Nanobody design against an actinomycete N-acetylglutamate synthase

The nanobody covers a surface of N-acetylglutamate synthase from Actinomycetes where loops meet beta strands. The loops present prolines, a tyrosine and acidic residues, while the strands present methionine, tryptophan and arginine.

Target sequence: MIDYDGRSFRNTGYPAGEDAPVGHYRQDGDLLWADFDGGPVRRGSLNGRVEPDGNLEFAYTMVLADGEVVAGRCWSTPEFLDDGRIRLNERWERYGAHADSGESALEEVRT

Starting nanobody: DVQLQASGGGSVQAGGSLRLSCVASQNLPISYSVGWYRQVPGSQRERVALIAGPLTFYAGSVEGRFTISRDNAKNSIYLQMNNLKPEDSAVYYCRALGKNDYWGQGTQVTVSS

Predicted complex (target, then binder):
């Protein structure tokens, strides 16, 4: 089981050195939670679980810089990089009037 | 390898509209983020708009006036620019970022008062 506690993850769709969403992950057993902000995200939170193989499943909410309130779900698959950092390959869904789905990736950063 | 071709720039009076297009030469994986940047001589390149996964970013100076969109079936990225101002004059570059980092050649936008 992968330990995500105290690790931070940055959205890789934002170029290095640019303001980007960053999440600060916490874990207790199979329980996962995080807060995130940056880029277009004024404030976000997620809650979910860590599967035995290190896969994540969580629900998220966020308030965007334009004031929109968004909720959705995400499924993450971990990949270890050559330097020992984790990359999270994500499939996400957004609920509500602007429902959508897609893929994204995060990479571990040191804060 | 992927090449990005930007077009749609030109001259327009303040208050006008332009639509920029950027076509990729091959399939661009949906996991790539796509965006538009702009630069005036003597300044650093500014991030104008970016689609990255579920999130869309706009620079504060263009929010509410510009709209980025992506059509994966056409390998194309668009920037709809409404209510243009003289300070929007710049060379606009499309960018696609994933495993590789691709830039378009730029297209000039000139807004006269």
């Amino acid at each position: 089981m992968i330990d995500y506690d105290g690790r931070s993850f940055r959205n890789t769709g934002y170029p290095a050195g640019e303001d980007a969403p960053v999440g600060h992950y916490r874990q207790d057993g199979d329980l996962l939670w995080a807060d995130f902000d940056g880029g277009p995200v004024r404030r976000g939170s997620l809650n979910g679980r860590v599967e035995p193989d290190g896969n994540l499943e969580f629900a998220y909410t966020m308030v965007l810089a334009d004031g929109e309130v968004v909720a959705g779900r995400c499924w993450s698959t971990p990949e270890f990089l050559d330097d020992g950092r984790i990359r999270l390959n994500e499939r996400w869904e957004r609920y509500g009037a602007h429902a959508d789905s897609g893929e994204s990736a995060l990479e571990e950063v040191r804060t | 390898d992927v090449q990005l071709q930007a077009s749609g720039g030109g001259s327009v009076q303040a208050g006008g509209s332009l639509r920029l297009s950027c076509v990729a030469s091959q399939n661009l994986p949906i996991s790539y983020s796509v965006g538009w940047y702009r630069q005036v001589p003597g300044s650093q390149r500014e991030r104008v708009a970016l689609i990255a996964g579920p999130l869309t970013f706009y620079a504060g100076s263009v929010e509410g006036r510009f709209t980025i969109s992506r059509d994966n079936a056409k390998n194309s990225i668009y920037l709809q620019m409404n209510n243009l101002k003289p300070e929007d004059s710049a060379v606009y570059y499309c960018r696609a970022l994933g495993k590789n980092d691709y830039w378009g050649q730029g297209t000039q936008v000139t807004v006269s008062s």

All structures and outcomes here are computed, and none has been checked by experiment. Numbering is sequential along each chain and follows no antibody scheme. Replaced residues always belong to the binder, and the residues they touch to the target. Each variant is made from and compared with the template, the best design so far, and its replacements carry forward only where stated.

1. This variant has tryptophan in place of both Gly53 and Pro54, in CDR2. Gly53 grazes target Trp92, Glu103 and Ser104, while Pro54 rests on Trp92 and hydrogen-bonds through its backbone to Arg94. Applied to this binder, the pair is predicted to be detrimental to binding. No reliable pose emerges, perhaps because two indole rings cannot fit where the loop approaches the strands.

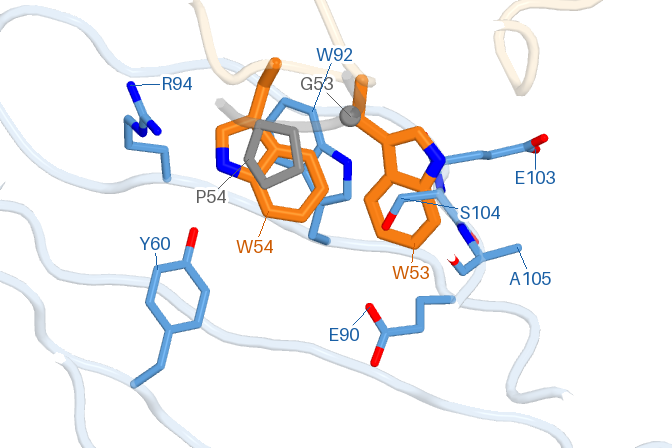
Tryptophans 53 and 54 overlaid on the template's pose near target Trp92 and Arg94, with old side chains gray, new ones orange and target residues blue. These views use one predicted model apiece and draw its polar contacts as dashes; the text follows the consensus of the predictions, so the two can differ.

2. CDR2 takes isoleucine in place of Pro54, methionine in place of Leu55 and isoleucine in place of Thr56. Pro54 meets target Trp92 and Arg94, Leu55 sits among Pro21, Pro40, Val41 and Met62, and Thr56 brushes Pro40. The variant is thought to leave the binder less able to bind in the model. Its placement is uncertain, and losing proline's rigidity may unsettle the loop.

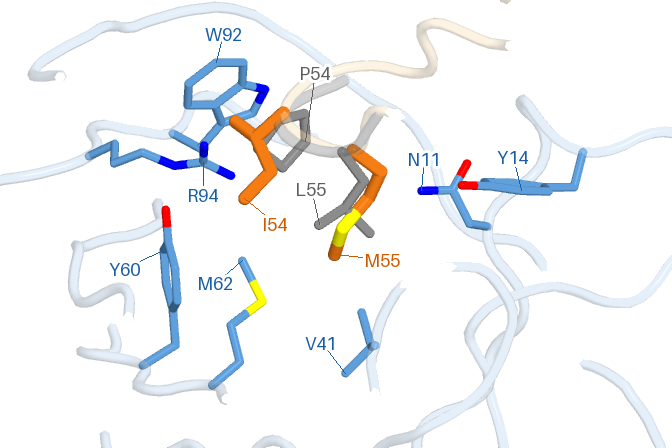
Ile54 and Met55 overlaid on the template's pose near target Val41, Met62 and Trp92.

3. The replacements are alanine in place of Pro54, which contacts target Trp92 and Arg94, and leucine in place of Phe57, which lies against Tyr14, Gly39 and Pro40. The computed verdict is reduced binding. The binder finds no dependable position, possibly because both replacements remove nonpolar surface from CDR2.

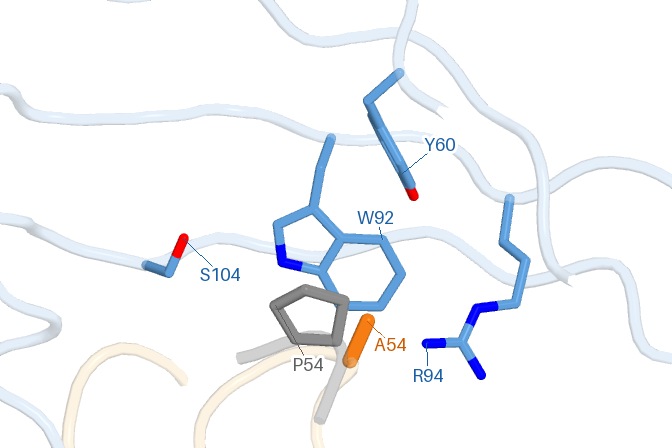
Ala54 overlaid on the template's pose near target Tyr60, Trp92 and Arg94.

4. This variant has leucine in place of Ile30, in CDR1, and methionine in place of Leu55. Ile30 only skims target Glu103, while Leu55 touches Pro21, Pro40, Val41 and Met62. By prediction, the pair is likely an improvement, and it becomes the template. Leu30 now rests against Glu103, and Met55 keeps Pro40, Val41 and Met62. Leucine's different branching or methionine's flexibility may give a closer fit, but their effects cannot be separated.

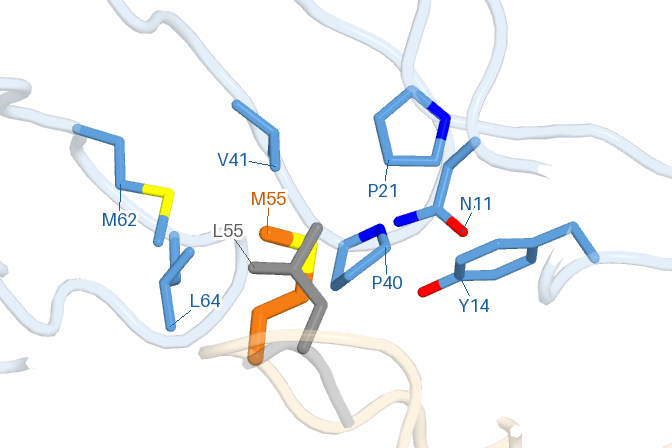
Methionine in place of Leu55, with target Pro21, Pro40, Val41 and Met62.

5. Here valine stands in place of Phe57, and isoleucine in place of Leu97 in CDR3. In the template, Phe57 touches target Pro40 and Leu97 touches Pro15. The prediction flags this pair as probably looser than the template. Both contacts survive and Ile97 adds Gly13, but the pose shifts. Binder Arg47 loses target Tyr14 and its hydrogen bond to the Asp19 backbone, and binder Ala52 leaves Gly13. These losses may outweigh the local gain.

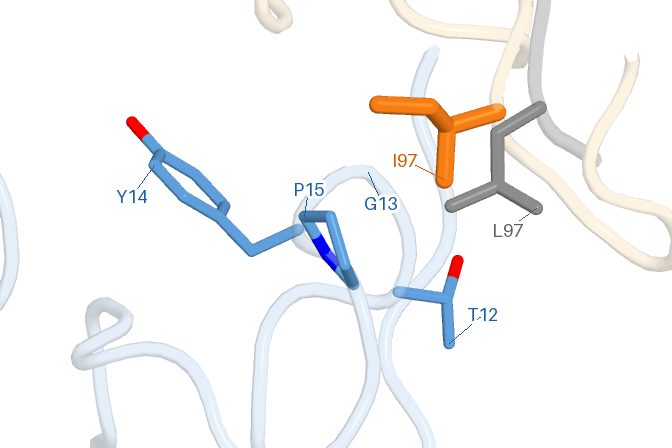
Isoleucine in place of Leu97, with target Gly13, Tyr14 and Pro15.

6. The binder receives isoleucine in place of Leu30, histidine in place of Ser33 and tyrosine in place of Leu97. Leu30 touches target Glu103, Ser33 in CDR1 hydrogen-bonds to the Gly13 backbone, and Leu97 touches Pro15. Applied together, these replacements are predicted to be highly detrimental to binding. No trustworthy pose results, and the two new rings may crowd the target loop.

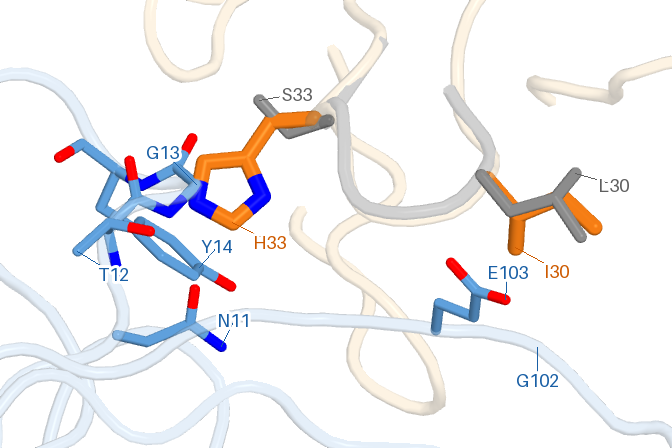
His33 and Ile30 overlaid on the template's pose near target Gly13 and Glu103.

7. This variant has alanine in place of Ser33, which bonds to target Gly13, and isoleucine in place of Leu97, which lies on Pro15. It is expected to leave the binder less able to bind. The pose is different: Ala33 has no consistent partner, and Ile97 moves to Ala65 and Asp66. As in variant 5, a beta-branched residue at 97 may suit Pro15 poorly, though neither variant isolates it.

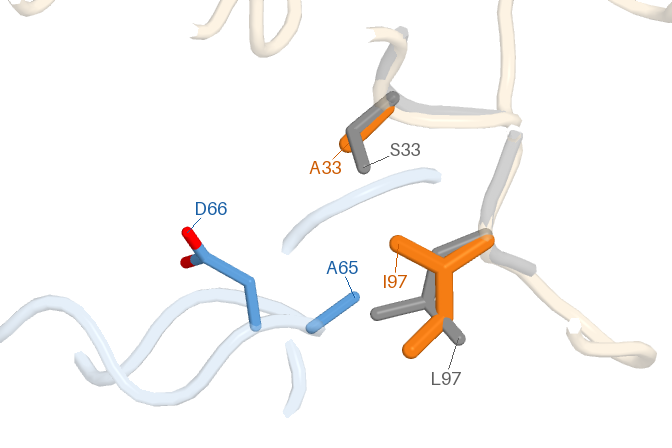
Ile97 and Ala33 with target Ala65 and Asp66, the template overlaid on the new pose.

8. The replacements are alanine in place of Ser33, glycine in place of Pro54 and alanine in place of Phe57. Ser33 meets target Gly13, Pro54 meets Tyr60, Met62, Trp92 and Arg94, and Phe57 meets Pro40. The computed verdict is greatly reduced binding. The binder cannot be placed with confidence, plausibly because CDR2 becomes more flexible while losing packing surface.

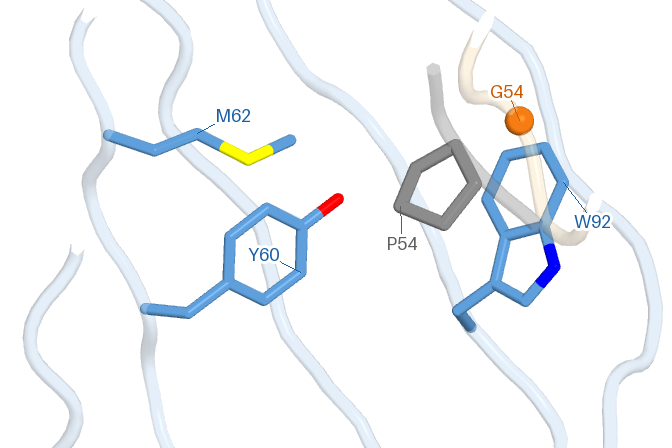
Gly54 overlaid on the template's pose near target Tyr60, Met62 and Trp92.

9. The replacements are alanine in place of Ser33, valine in place of Phe57 and glycine in place of Tyr58. Ser33 meets target Gly13, Phe57 meets Pro40, and Tyr58 in CDR2 has no consistent partner. By prediction, the set is likely a large improvement, and it becomes the template. Ala33 stays on Gly13 without the hydrogen bond. Val57 now nestles among Trp92, Arg94, His98 and Asp100, its backbone bonding to Arg94, and Gly58 grazes Asp66 and His98. Binder Ala52 loses target Tyr14 but gains a backbone hydrogen bond to Asn11, and binder Pro54 adds packing against Arg94. Binder Arg47 loses its bond to Asp19, while binder Glu63 escapes the like charge of Asp66. Since Ala33 and Val57 also occur in poorer variants, removing the tyrosine may be what lets CDR2 settle onto the strands, but the evidence covers only the combination.

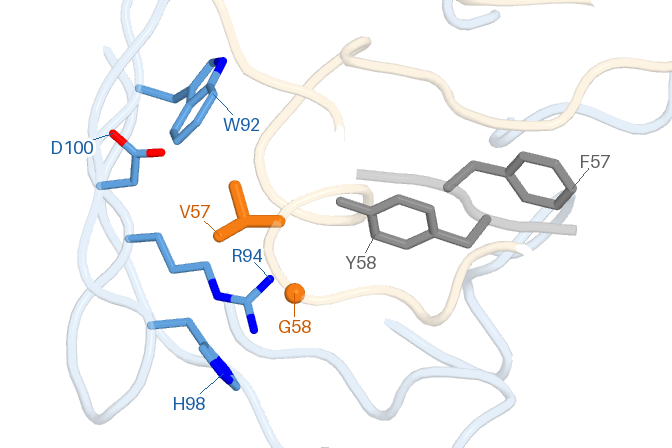
Val57 and Gly58 with target Trp92, Arg94, His98 and Asp100, the previous template overlaid on the new pose.

10. This variant has phenylalanine in place of Leu30 and arginine in place of both Leu50 and Lys99. Leu30 touches target Glu103, Leu50 in CDR2 rests on Tyr14, and Lys99 in CDR3 skims Glu79 and Arg87. The prediction flags the set as probably much looser than the template. No reliable pose appears, and burying a charge against Tyr14 is one possible cause.

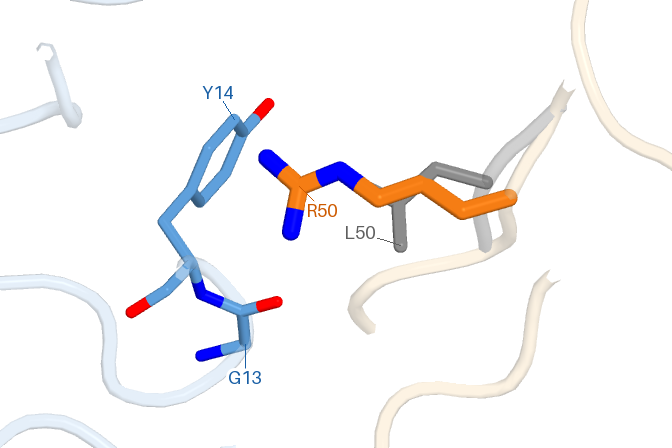
Arg50 overlaid on the template's pose near target Gly13 and Tyr14.

11. The binder takes isoleucine in place of Leu30, phenylalanine in place of Val57 and tyrosine in place of Gly58, all starting residues. Leu30 touches target Glu103, Val57 fills the site around Arg94, and Gly58 grazes Asp66 and His98. Applied to this template, the set is predicted to be strongly detrimental to binding. The pose is unresolved, which suggests that the repositioned CDR2 lacks room for both rings.

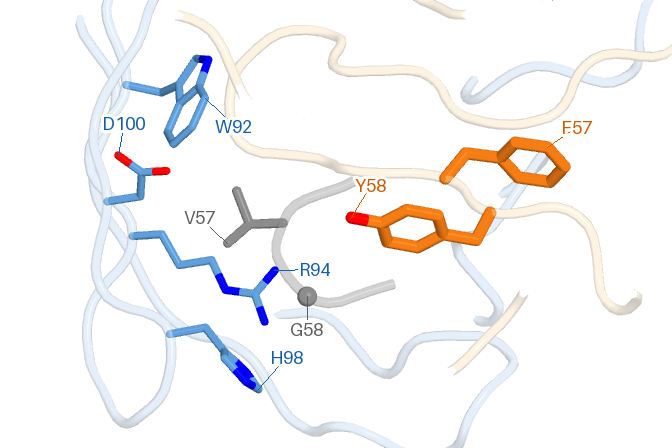
Phe57 and Tyr58 overlaid on the template's pose near target Trp92, Arg94 and His98.

12. CDR2 receives isoleucine in place of Pro54, phenylalanine in place of Met55 and lysine in place of Val57. Pro54 and Val57 both touch target Trp92 and bond to Arg94, while Met55 contacts Pro21, Pro40, Val41 and Met62. The variant is expected to leave the binder far less able to bind. Ile54 keeps Tyr60, Met62 and Trp92, Phe55 meets Asn11, Pro21, Phe36 and Val41, and Lys57 only brushes Leu64, Glu68 and Arg94. Both backbone bonds to Arg94 disappear, a probable cause, and lysine may also repel that arginine.

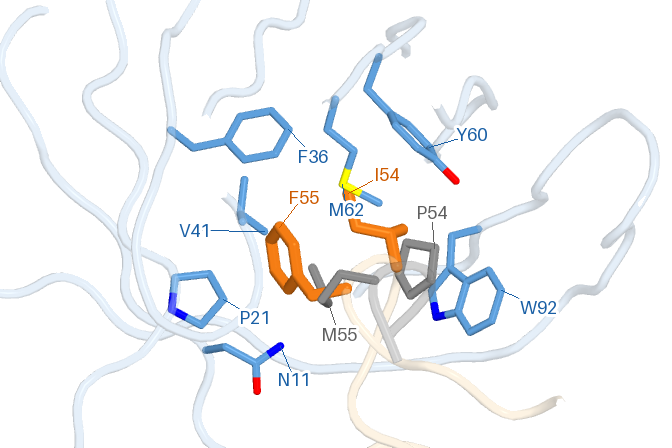
Phe55 and Ile54 with target Pro21, Phe36, Met62 and Trp92.

13. This variant has arginine in place of Ser31, proline in place of Leu50 and asparagine in place of Gly58. Ser31 in CDR1 touches target Ser104, Leu50 touches Tyr14, and Gly58 lies near Asp66 and His98. The computed verdict is sharply reduced binding. There is no dependable pose. Proline may distort the strand entering CDR2, or the larger residues at 31 and 58 may not fit.

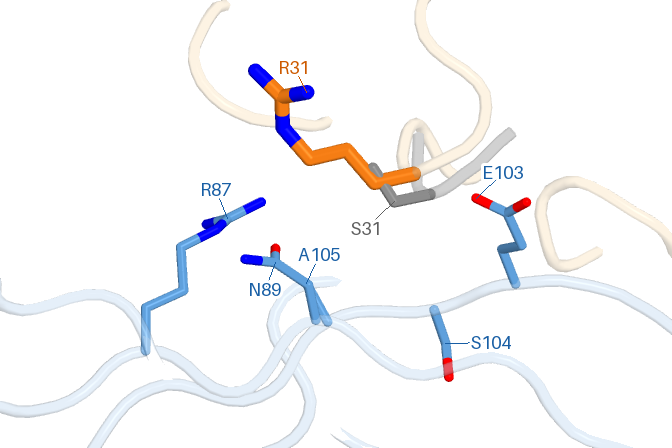
Arg31 overlaid on the template's pose near target Arg87, Glu103 and Ser104.

14. The replacements are serine in place of Ala52 and leucine in place of Met55. Ala52 bonds to target Asn11 and lies against Gly13, while Met55 occupies the patch around Val41. By prediction, the pair is likely a major setback. The pose is uncertain, and the contacts do not explain so large an effect from such modest replacements.

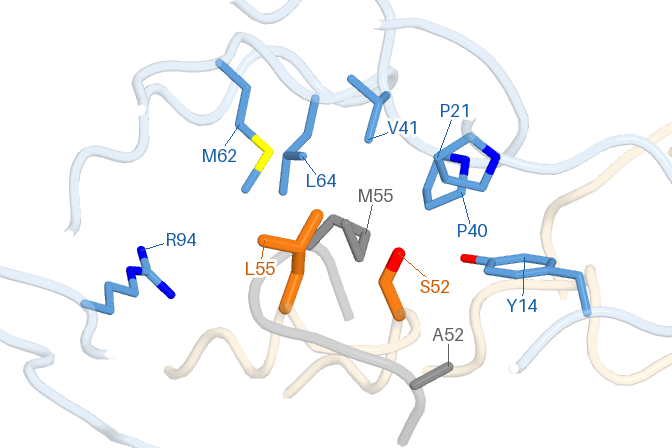
Leu55 and Ser52 with target Tyr14, Pro40, Val41 and Met62.

15. Here leucine stands in place of Ser31, which touches target Ser104, and methionine in place of Lys99, which skims Glu79 and Arg87. The prediction flags the pair as probably far looser than the template. Leu31 only grazes Glu103, and Met99 has no consistent partner. Binder Tyr32 gains target Ala105, and binder Leu97 slips from Pro15 to Gly13. Nonpolar side chains may be a poor match for this polar edge.

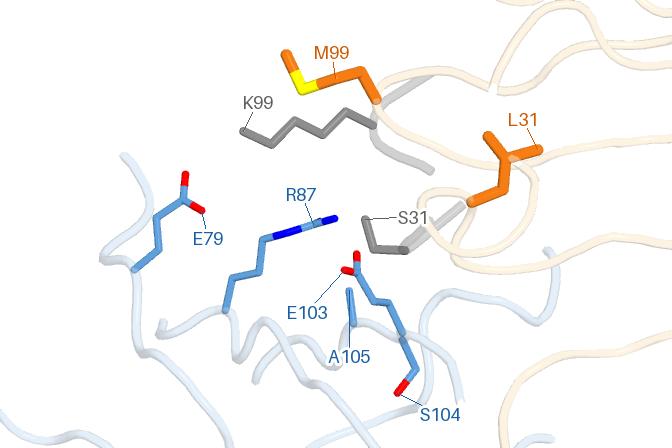
Leu31 and Met99 with target Glu79, Arg87, Glu103 and Ser104.

16. This variant has valine in place of Ala33, which rests on target Gly13, and tyrosine in place of Met55, which contacts Pro21, Pro40, Val41 and Met62. Applied to this binder, the pair is predicted to be very detrimental to binding. No convincing pose emerges, perhaps because one or both sites cannot take the extra bulk.

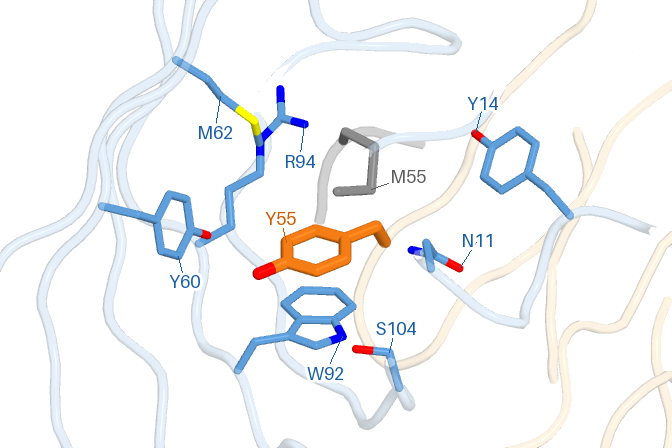
Tyr55 overlaid on the template's pose near target Asn11, Tyr14, Met62 and Trp92.

The best design overall is variant 9, which differs from the start at Leu30, Ala33, Met55, Val57 and Gly58. It is predicted to bind far better than the starting nanobody, with moderate confidence in the modelled interface.

Final nanobody: DVQLQASGGGSVQAGGSLRLSCVASQNLPLSYAVGWYRQVPGSQRERVALIAGPMTVGAGSVEGRFTISRDNAKNSIYLQMNNLKPEDSAVYYCRALGKNDYWGQGTQVTVSS

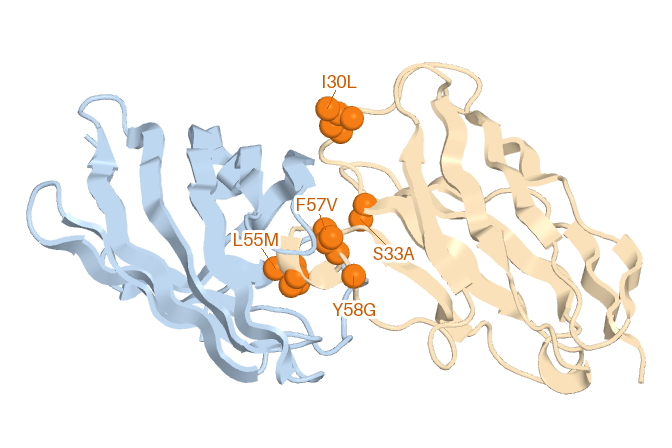
The final complex, with the target pale blue, the binder pale orange and the side chains that differ from the start as orange spheres.

The predictions favor an interface carried by the binder's CDR2. Its preferred form has rigid proline at 54 against target Tyr60, Met62 and Trp92, flexible methionine at 55 on the nonpolar patch around target Val41, and compact valine at 57 followed by glycine. Backbone hydrogen bonds run from binder positions 54 and 57 to target Arg94, and from a small alanine at 52 to target Asn11.

Around this core, the favored binder has small residues at 31 and 33, leucines at 30, 50 and 97 against target Glu103, Tyr14 and Pro15 respectively, and framework Arg47 in a salt bridge with target Glu18. The predictions disfavor variants that remove binder Pro54, put aromatic rings at 55, add bulk at 31 or 33, or bring positive charge to 50 or 57. Every variant combines replacements, so each preference at a single position remains an inference.